Reshaping a nanobody against ATP synthase subunit delta

The nanobody covers a largely helical surface of ATP synthase subunit delta from Flammeovirga, where nonpolar and aromatic side chains lie among lysines, an arginine and other polar groups. Every structure and outcome here is computed rather than measured, with each effect judged by comparing how a model rates the predicted interfaces.

Target sequence: MSAESRVASRYAKAFVSVALQGQDQDKLYEDANLVLNTINGSRELANALNSPIIKAGKKAAILKEIFSANVSELTQKLFSLVVDKNRTSALKEIMQSILAEFDVVKNIQRATVVTSSPLAAASKALLLDKVIKSTGKKVELEEKIDSSLIGGYVLTVGNMQLDCSVKTQLNQLKVAFSN

Starting nanobody: QVQLQESGGGLVQAGGSLRLSCAASGRTFDILLMGWYRQAPGKEREFVATILFDGLTFYADSVKGRFTISRDNAKNTVYLQMNSLKPEDTAVYYCAATVDISRWSSSPGKTTETYWGQGTQVTVSS

Numbering runs sequentially along each chain, not by an antibody scheme. Each design is made from, and compared with, the current lead, initially the starting nanobody.

What does L56F do in the binder's CDR2? It brings a large predicted gain and becomes the current lead. The leucine rests against target F15 and K77, whereas the phenylalanine lies against target S80 and L81, suggesting that the larger ring fits better further along that helix. Binder D54 also gains a backbone hydrogen bond to target K85, although it loses contact with target L81.

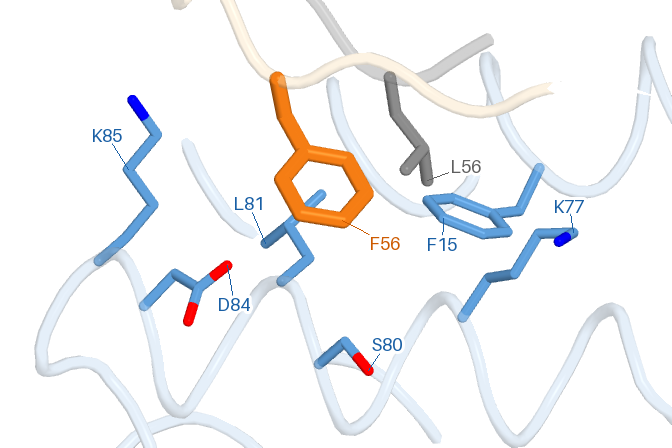
L56F is shown with the old side chain in gray, the new one in orange, and target residues including F15, K77, S80 and L81 in blue. Here and below, any dashes link polar atoms that lie close in one sampled model; only those that persist from model to model count as bonds in the text.

How does F56L/S107Y fare? Computed binding goes down sharply, and the model cannot place the binder reliably. Binder S107, in CDR3, has no stable target contact to lose. Giving up the ring against target S80 and L81 reverses the previous substitution and probably contributes, while the tyrosine's own effect is unknown.

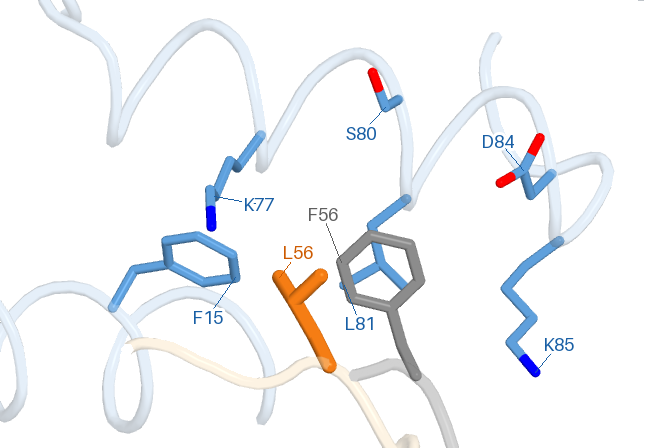
F56L is shown with target F15, K77, S80, L81, D84 and K85.

What happens with L52Y/F56M, both in CDR2? Predicted binding is greatly reduced, with no dependable binding arrangement. In the current lead, binder L52 sits against target Y11 and A14. Tyrosine may be too bulky there, and flexible methionine may replace the flat F56 ring poorly, but the two effects cannot be separated.

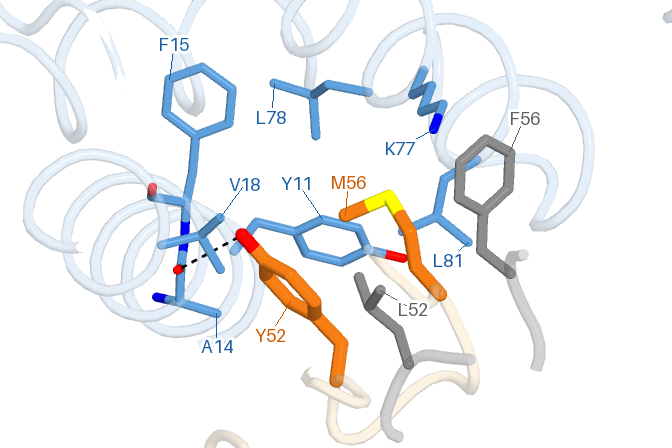
L52Y/F56M appears among target residues including Y11, A14, F15 and L81.

And L52F/F53D? This design underperforms badly in silico, and its position on the target is uncertain. Binder F53 ordinarily lies against target R10 and Y11. Aspartate could in principle pair with the arginine, but it gives up a broad aromatic surface. That loss, crowding at binder position 52, or both may be responsible.

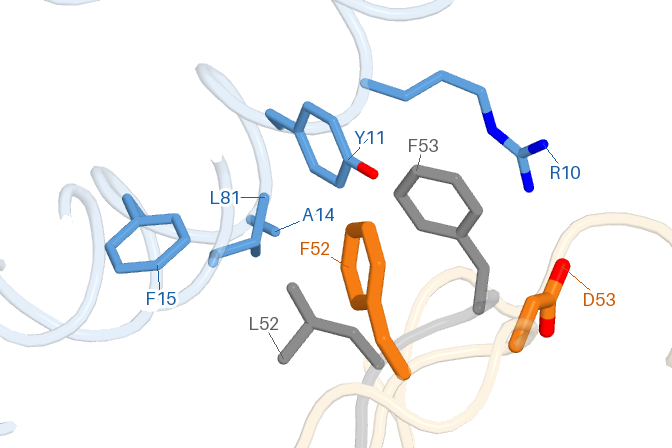
L52F/F53D is laid onto the earlier design's pose beside target R10, Y11, A14, F15 and L81.

What follows from F56E/T98N? The result is a large predicted loss, without a reliable complex. Glutamate puts a charge where the binder's ring meets target S80 and nonpolar L81, a plausible mismatch. Binder T98, in CDR3, only grazes target S17 and Q21, but its substitution may also contribute.

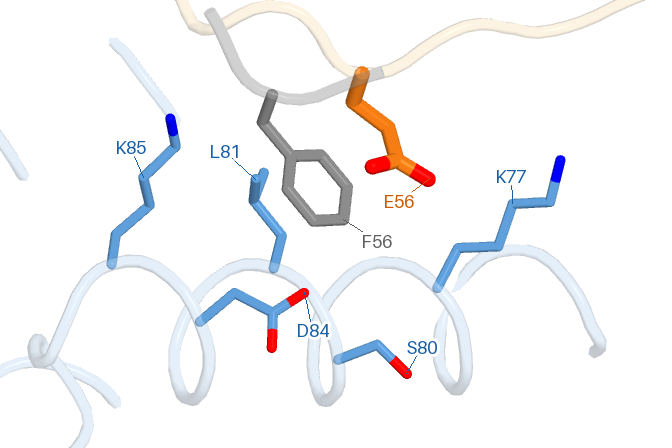
F56E is shown with target K77, S80, L81, D84 and K85.

How does the binder respond to D100Y/T112N in CDR3? By the model it is much less likely to bind, and no clear placement emerges. Binder D100 forms a salt bridge with target K13, which neutral tyrosine cannot keep, while binder T112 brushes target K13 and S17. The lost charge pair is a reasonable suspect, though it is not tested alone.

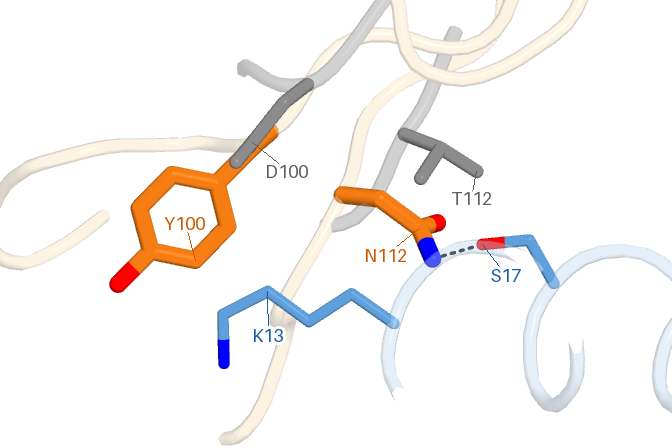
D100Y/T112N appears beside target K13 and S17.

What about L33Y/F53W, in CDR1 and CDR2? Predicted binding is improved, and this becomes the current lead, with L56F retained. Binder L33 contacts only target A14. The tyrosine reaches target A14, S17 and V18, and hydrogen bonds to S17, Q21 and the backbone of V18. A ring tipped with a hydroxyl seems well suited to this partly polar patch.

Binder W53 keeps the contacts that F53 makes with target R10 and Y11, and binder I31 gains a backbone hydrogen bond to R10. The visible changes center on Y33, but neither substitution can take the credit alone.

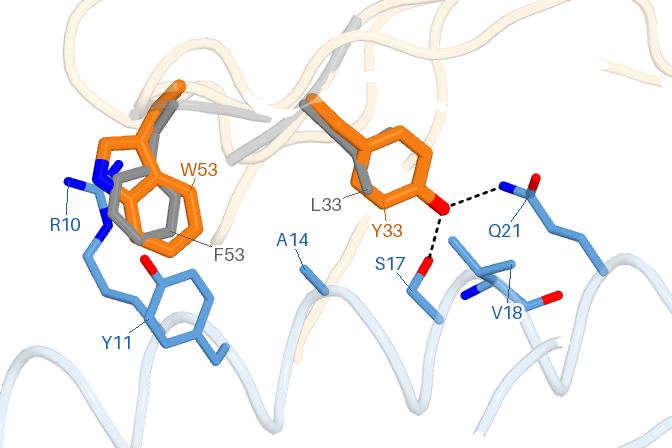
L33Y/F53W is shown with target R10, Y11, A14, S17, V18 and Q21.

What does G109P/T111G do in CDR3? Computed binding drops steeply, leaving no trustworthy arrangement. Binder G109 lightly contacts target V104 and V105, while binder T111 rests against target E101 and V104 and hydrogen bonds to E101. Proline restricts the backbone and glycine removes a side chain, so either could unsettle this loop.

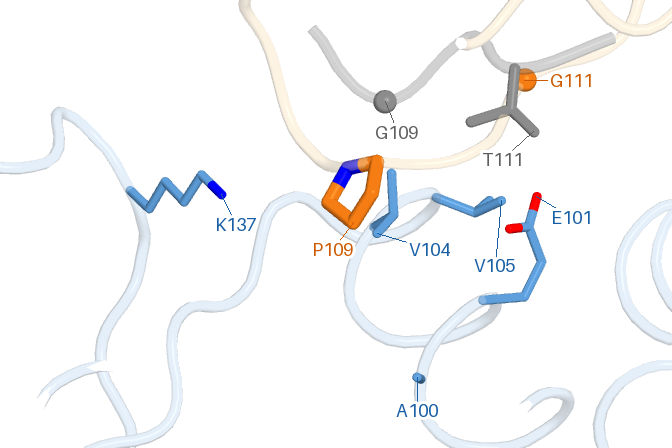
G109P/T111G is laid onto the earlier design's pose near target E101, V104 and V105.

What does T111G do alone? It gives a large predicted loss, and again the binder cannot be placed with confidence. Glycine has neither the hydroxyl nor the methyl group that threonine offers target E101 and V104, and its extra flexibility may also loosen CDR3.

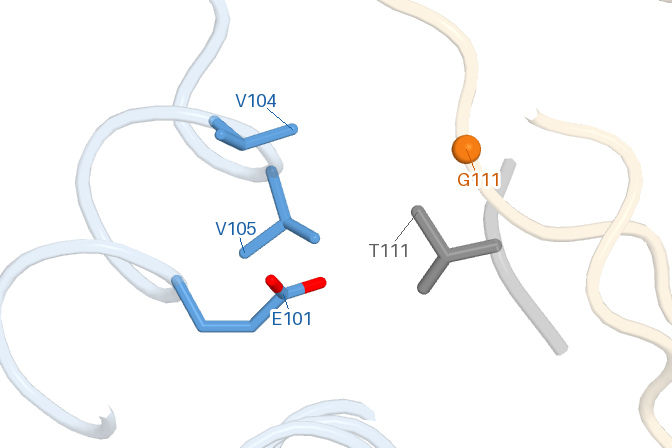
T111G appears beside target E101, V104 and V105.

How does the pair F29E/T111G behave? It underperforms the current lead by a wide margin in silico. Binder position 29, in CDR1, makes no lasting target contact with either side chain. Binder G111 only skims target K13 and V104, without the hydrogen bond to target E101, and binder Y33 loses its bond to target Q21. A salt bridge gained between binder D54 and target K85 apparently does not compensate.

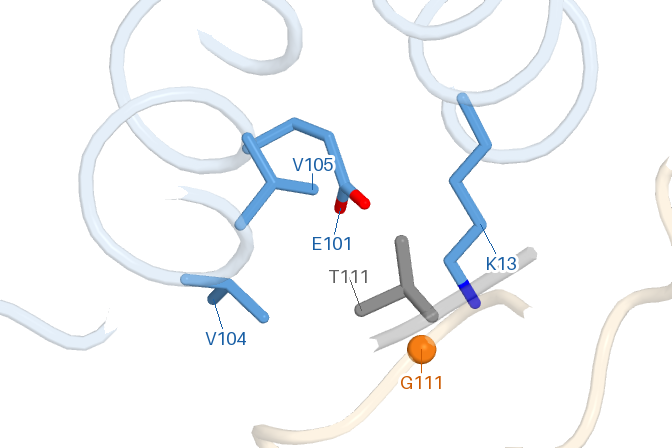
T111G is shown with target K13, E101, V104 and V105.

What comes of F58I/K110F? Predicted binding is strongly reduced. In CDR2, binder I58 still meets target F15 and K77, as the phenylalanine does. In CDR3, binder K110 has no regular partner, whereas F110 reaches target I108 and K138. Meanwhile binder F56 loses contact with target D84, and binder T112 with target S17. New contacts in one place need not improve the interface as a whole.

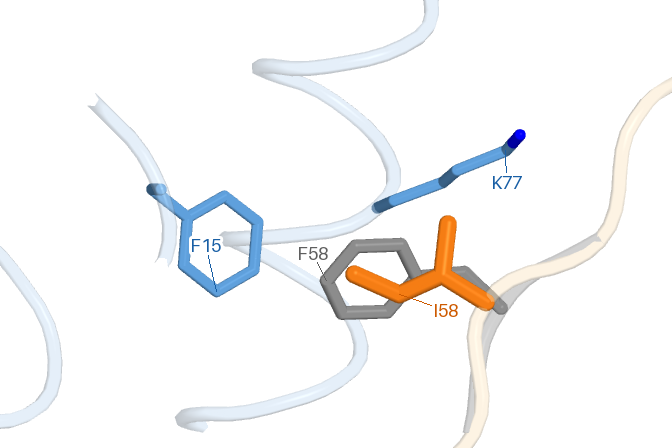
F58I is shown near target F15 and K77, with the old binder laid onto the new pose.

And G109P by itself? The model finds it far less likely to bind and settles on no clear complex. Since the glycine makes only glancing contact with target V104 and V105, the cause may lie in loop shape: glycine allows backbone angles that proline forbids.

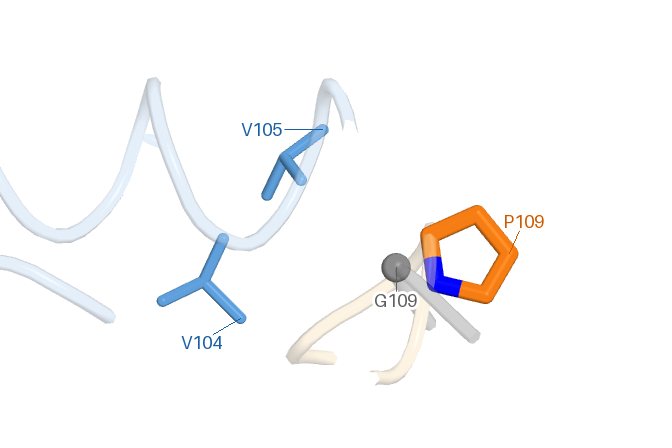
G109P is laid onto the earlier design's pose beside target V104 and V105.

How does K110F fare on its own? Computed binding goes down substantially. Neither side chain holds a consistent target contact here, yet the binder shifts, and its T98 loses a hydrogen bond to target Q21 while its T112 leaves target S17. Direct contacts at the substituted position do not explain the result.

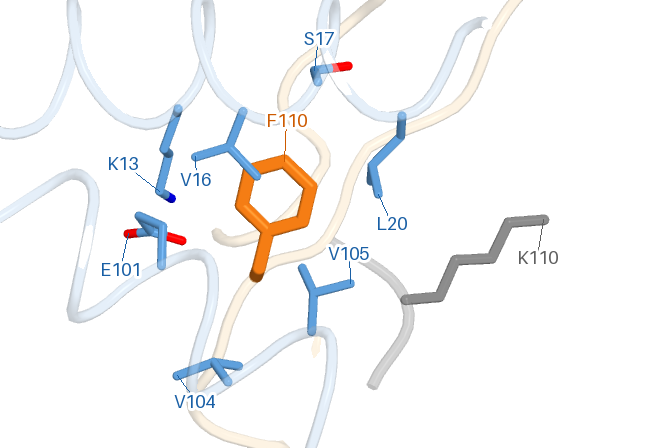
K110F is shown with target residues including K13, S17, E101 and V104, with the old binder laid onto the new pose.

What is the effect of S102A in CDR3? It produces a large predicted loss, with the binder's placement left unresolved. The serine hydrogen bonds to target K13. Alanine differs only in lacking the hydroxyl, which suggests that this small polar group matters to the interface.

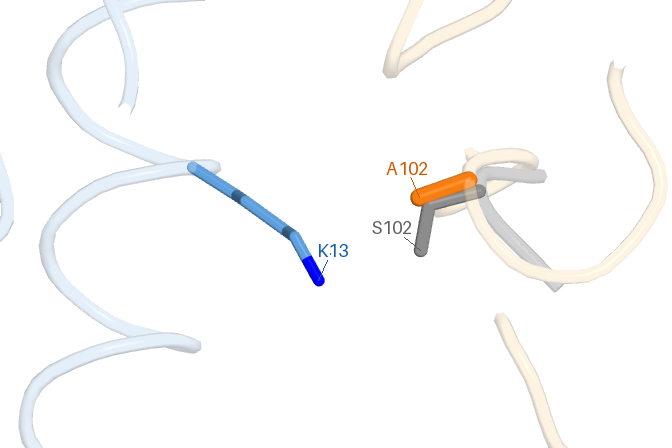
S102A is laid onto the earlier design's pose next to target K13.

What does F56L do now that binder Y33 and W53 are present? The design heavily underperforms in silico. The ring's contacts with target S80, L81 and D84 give way to a leucine contact with target F15. The binder shifts, and its L52 loses touch with target Y11. As in the starting background, the ring appears to seat CDR2 better than leucine does.

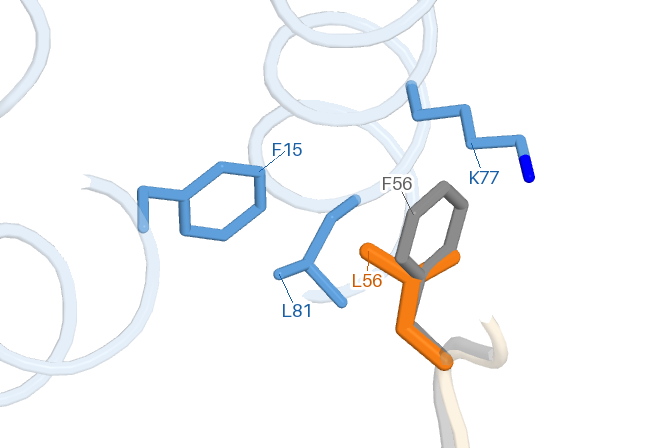
F56L appears with target F15, K77 and L81, with the old binder laid onto the new pose.

What happens with Y33N in CDR1? Predicted binding is much reduced, and no convincing complex emerges. Asparagine can form hydrogen bonds, but it is probably too short to span target A14, S17 and V18 and reach Q21 as tyrosine does. Polarity alone seems insufficient here.

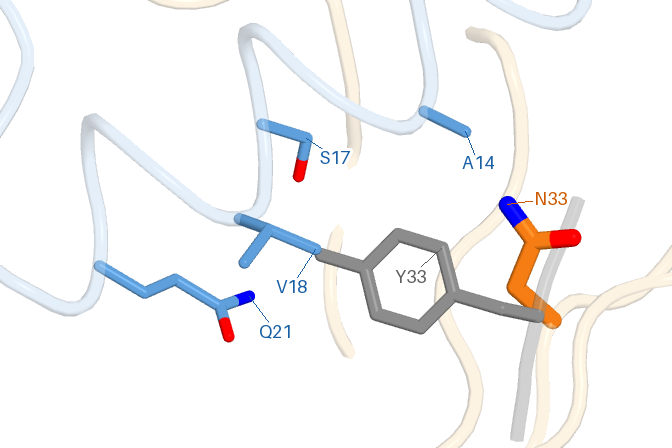
Y33N is laid onto the earlier design's pose beside target A14, S17, V18 and Q21.

The best design overall is L33Y/F53W/L56F. It shows a large predicted gain over the starting nanobody, and its interface is modelled with moderate confidence.

Final sequence: QVQLQESGGGLVQAGGSLRLSCAASGRTFDILYMGWYRQAPGKEREFVATILWDGFTFYADSVKGRFTISRDNAKNTVYLQMNSLKPEDTAVYYCAATVDISRWSSSPGKTTETYWGQGTQVTVSS

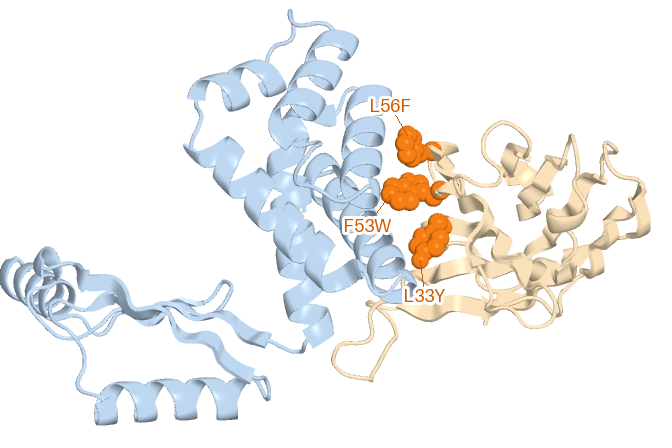
The whole final complex shows the target in pale blue and the binder in pale orange, with the L33Y/F53W/L56F side chains as orange spheres.

On this target, the predictions favor aromatic side chains in the binder's CDR1 and CDR2. The clearest case is phenylalanine at 56, against target S80, L81 and D84. Tyrosine at 33, spanning target A14 to Q21, and tryptophan at 53, against target R10 and Y11, are favored as a pair. Binder L52 and F58 add nonpolar contact, although each is changed only alongside another substitution.

In CDR3, the predictions favor keeping small polar side chains: binder S102 for target K13, binder T111 for target E101 and V104, and, on less direct evidence, the negative charge of binder D100 opposite target K13. They argue against leucine at binder position 56, asparagine at 33, and stripping the hydroxyl from 102 or 111. They also disfavor proline at 109 and phenylalanine at 110, even though the binder's original residues there make little or no contact with the target.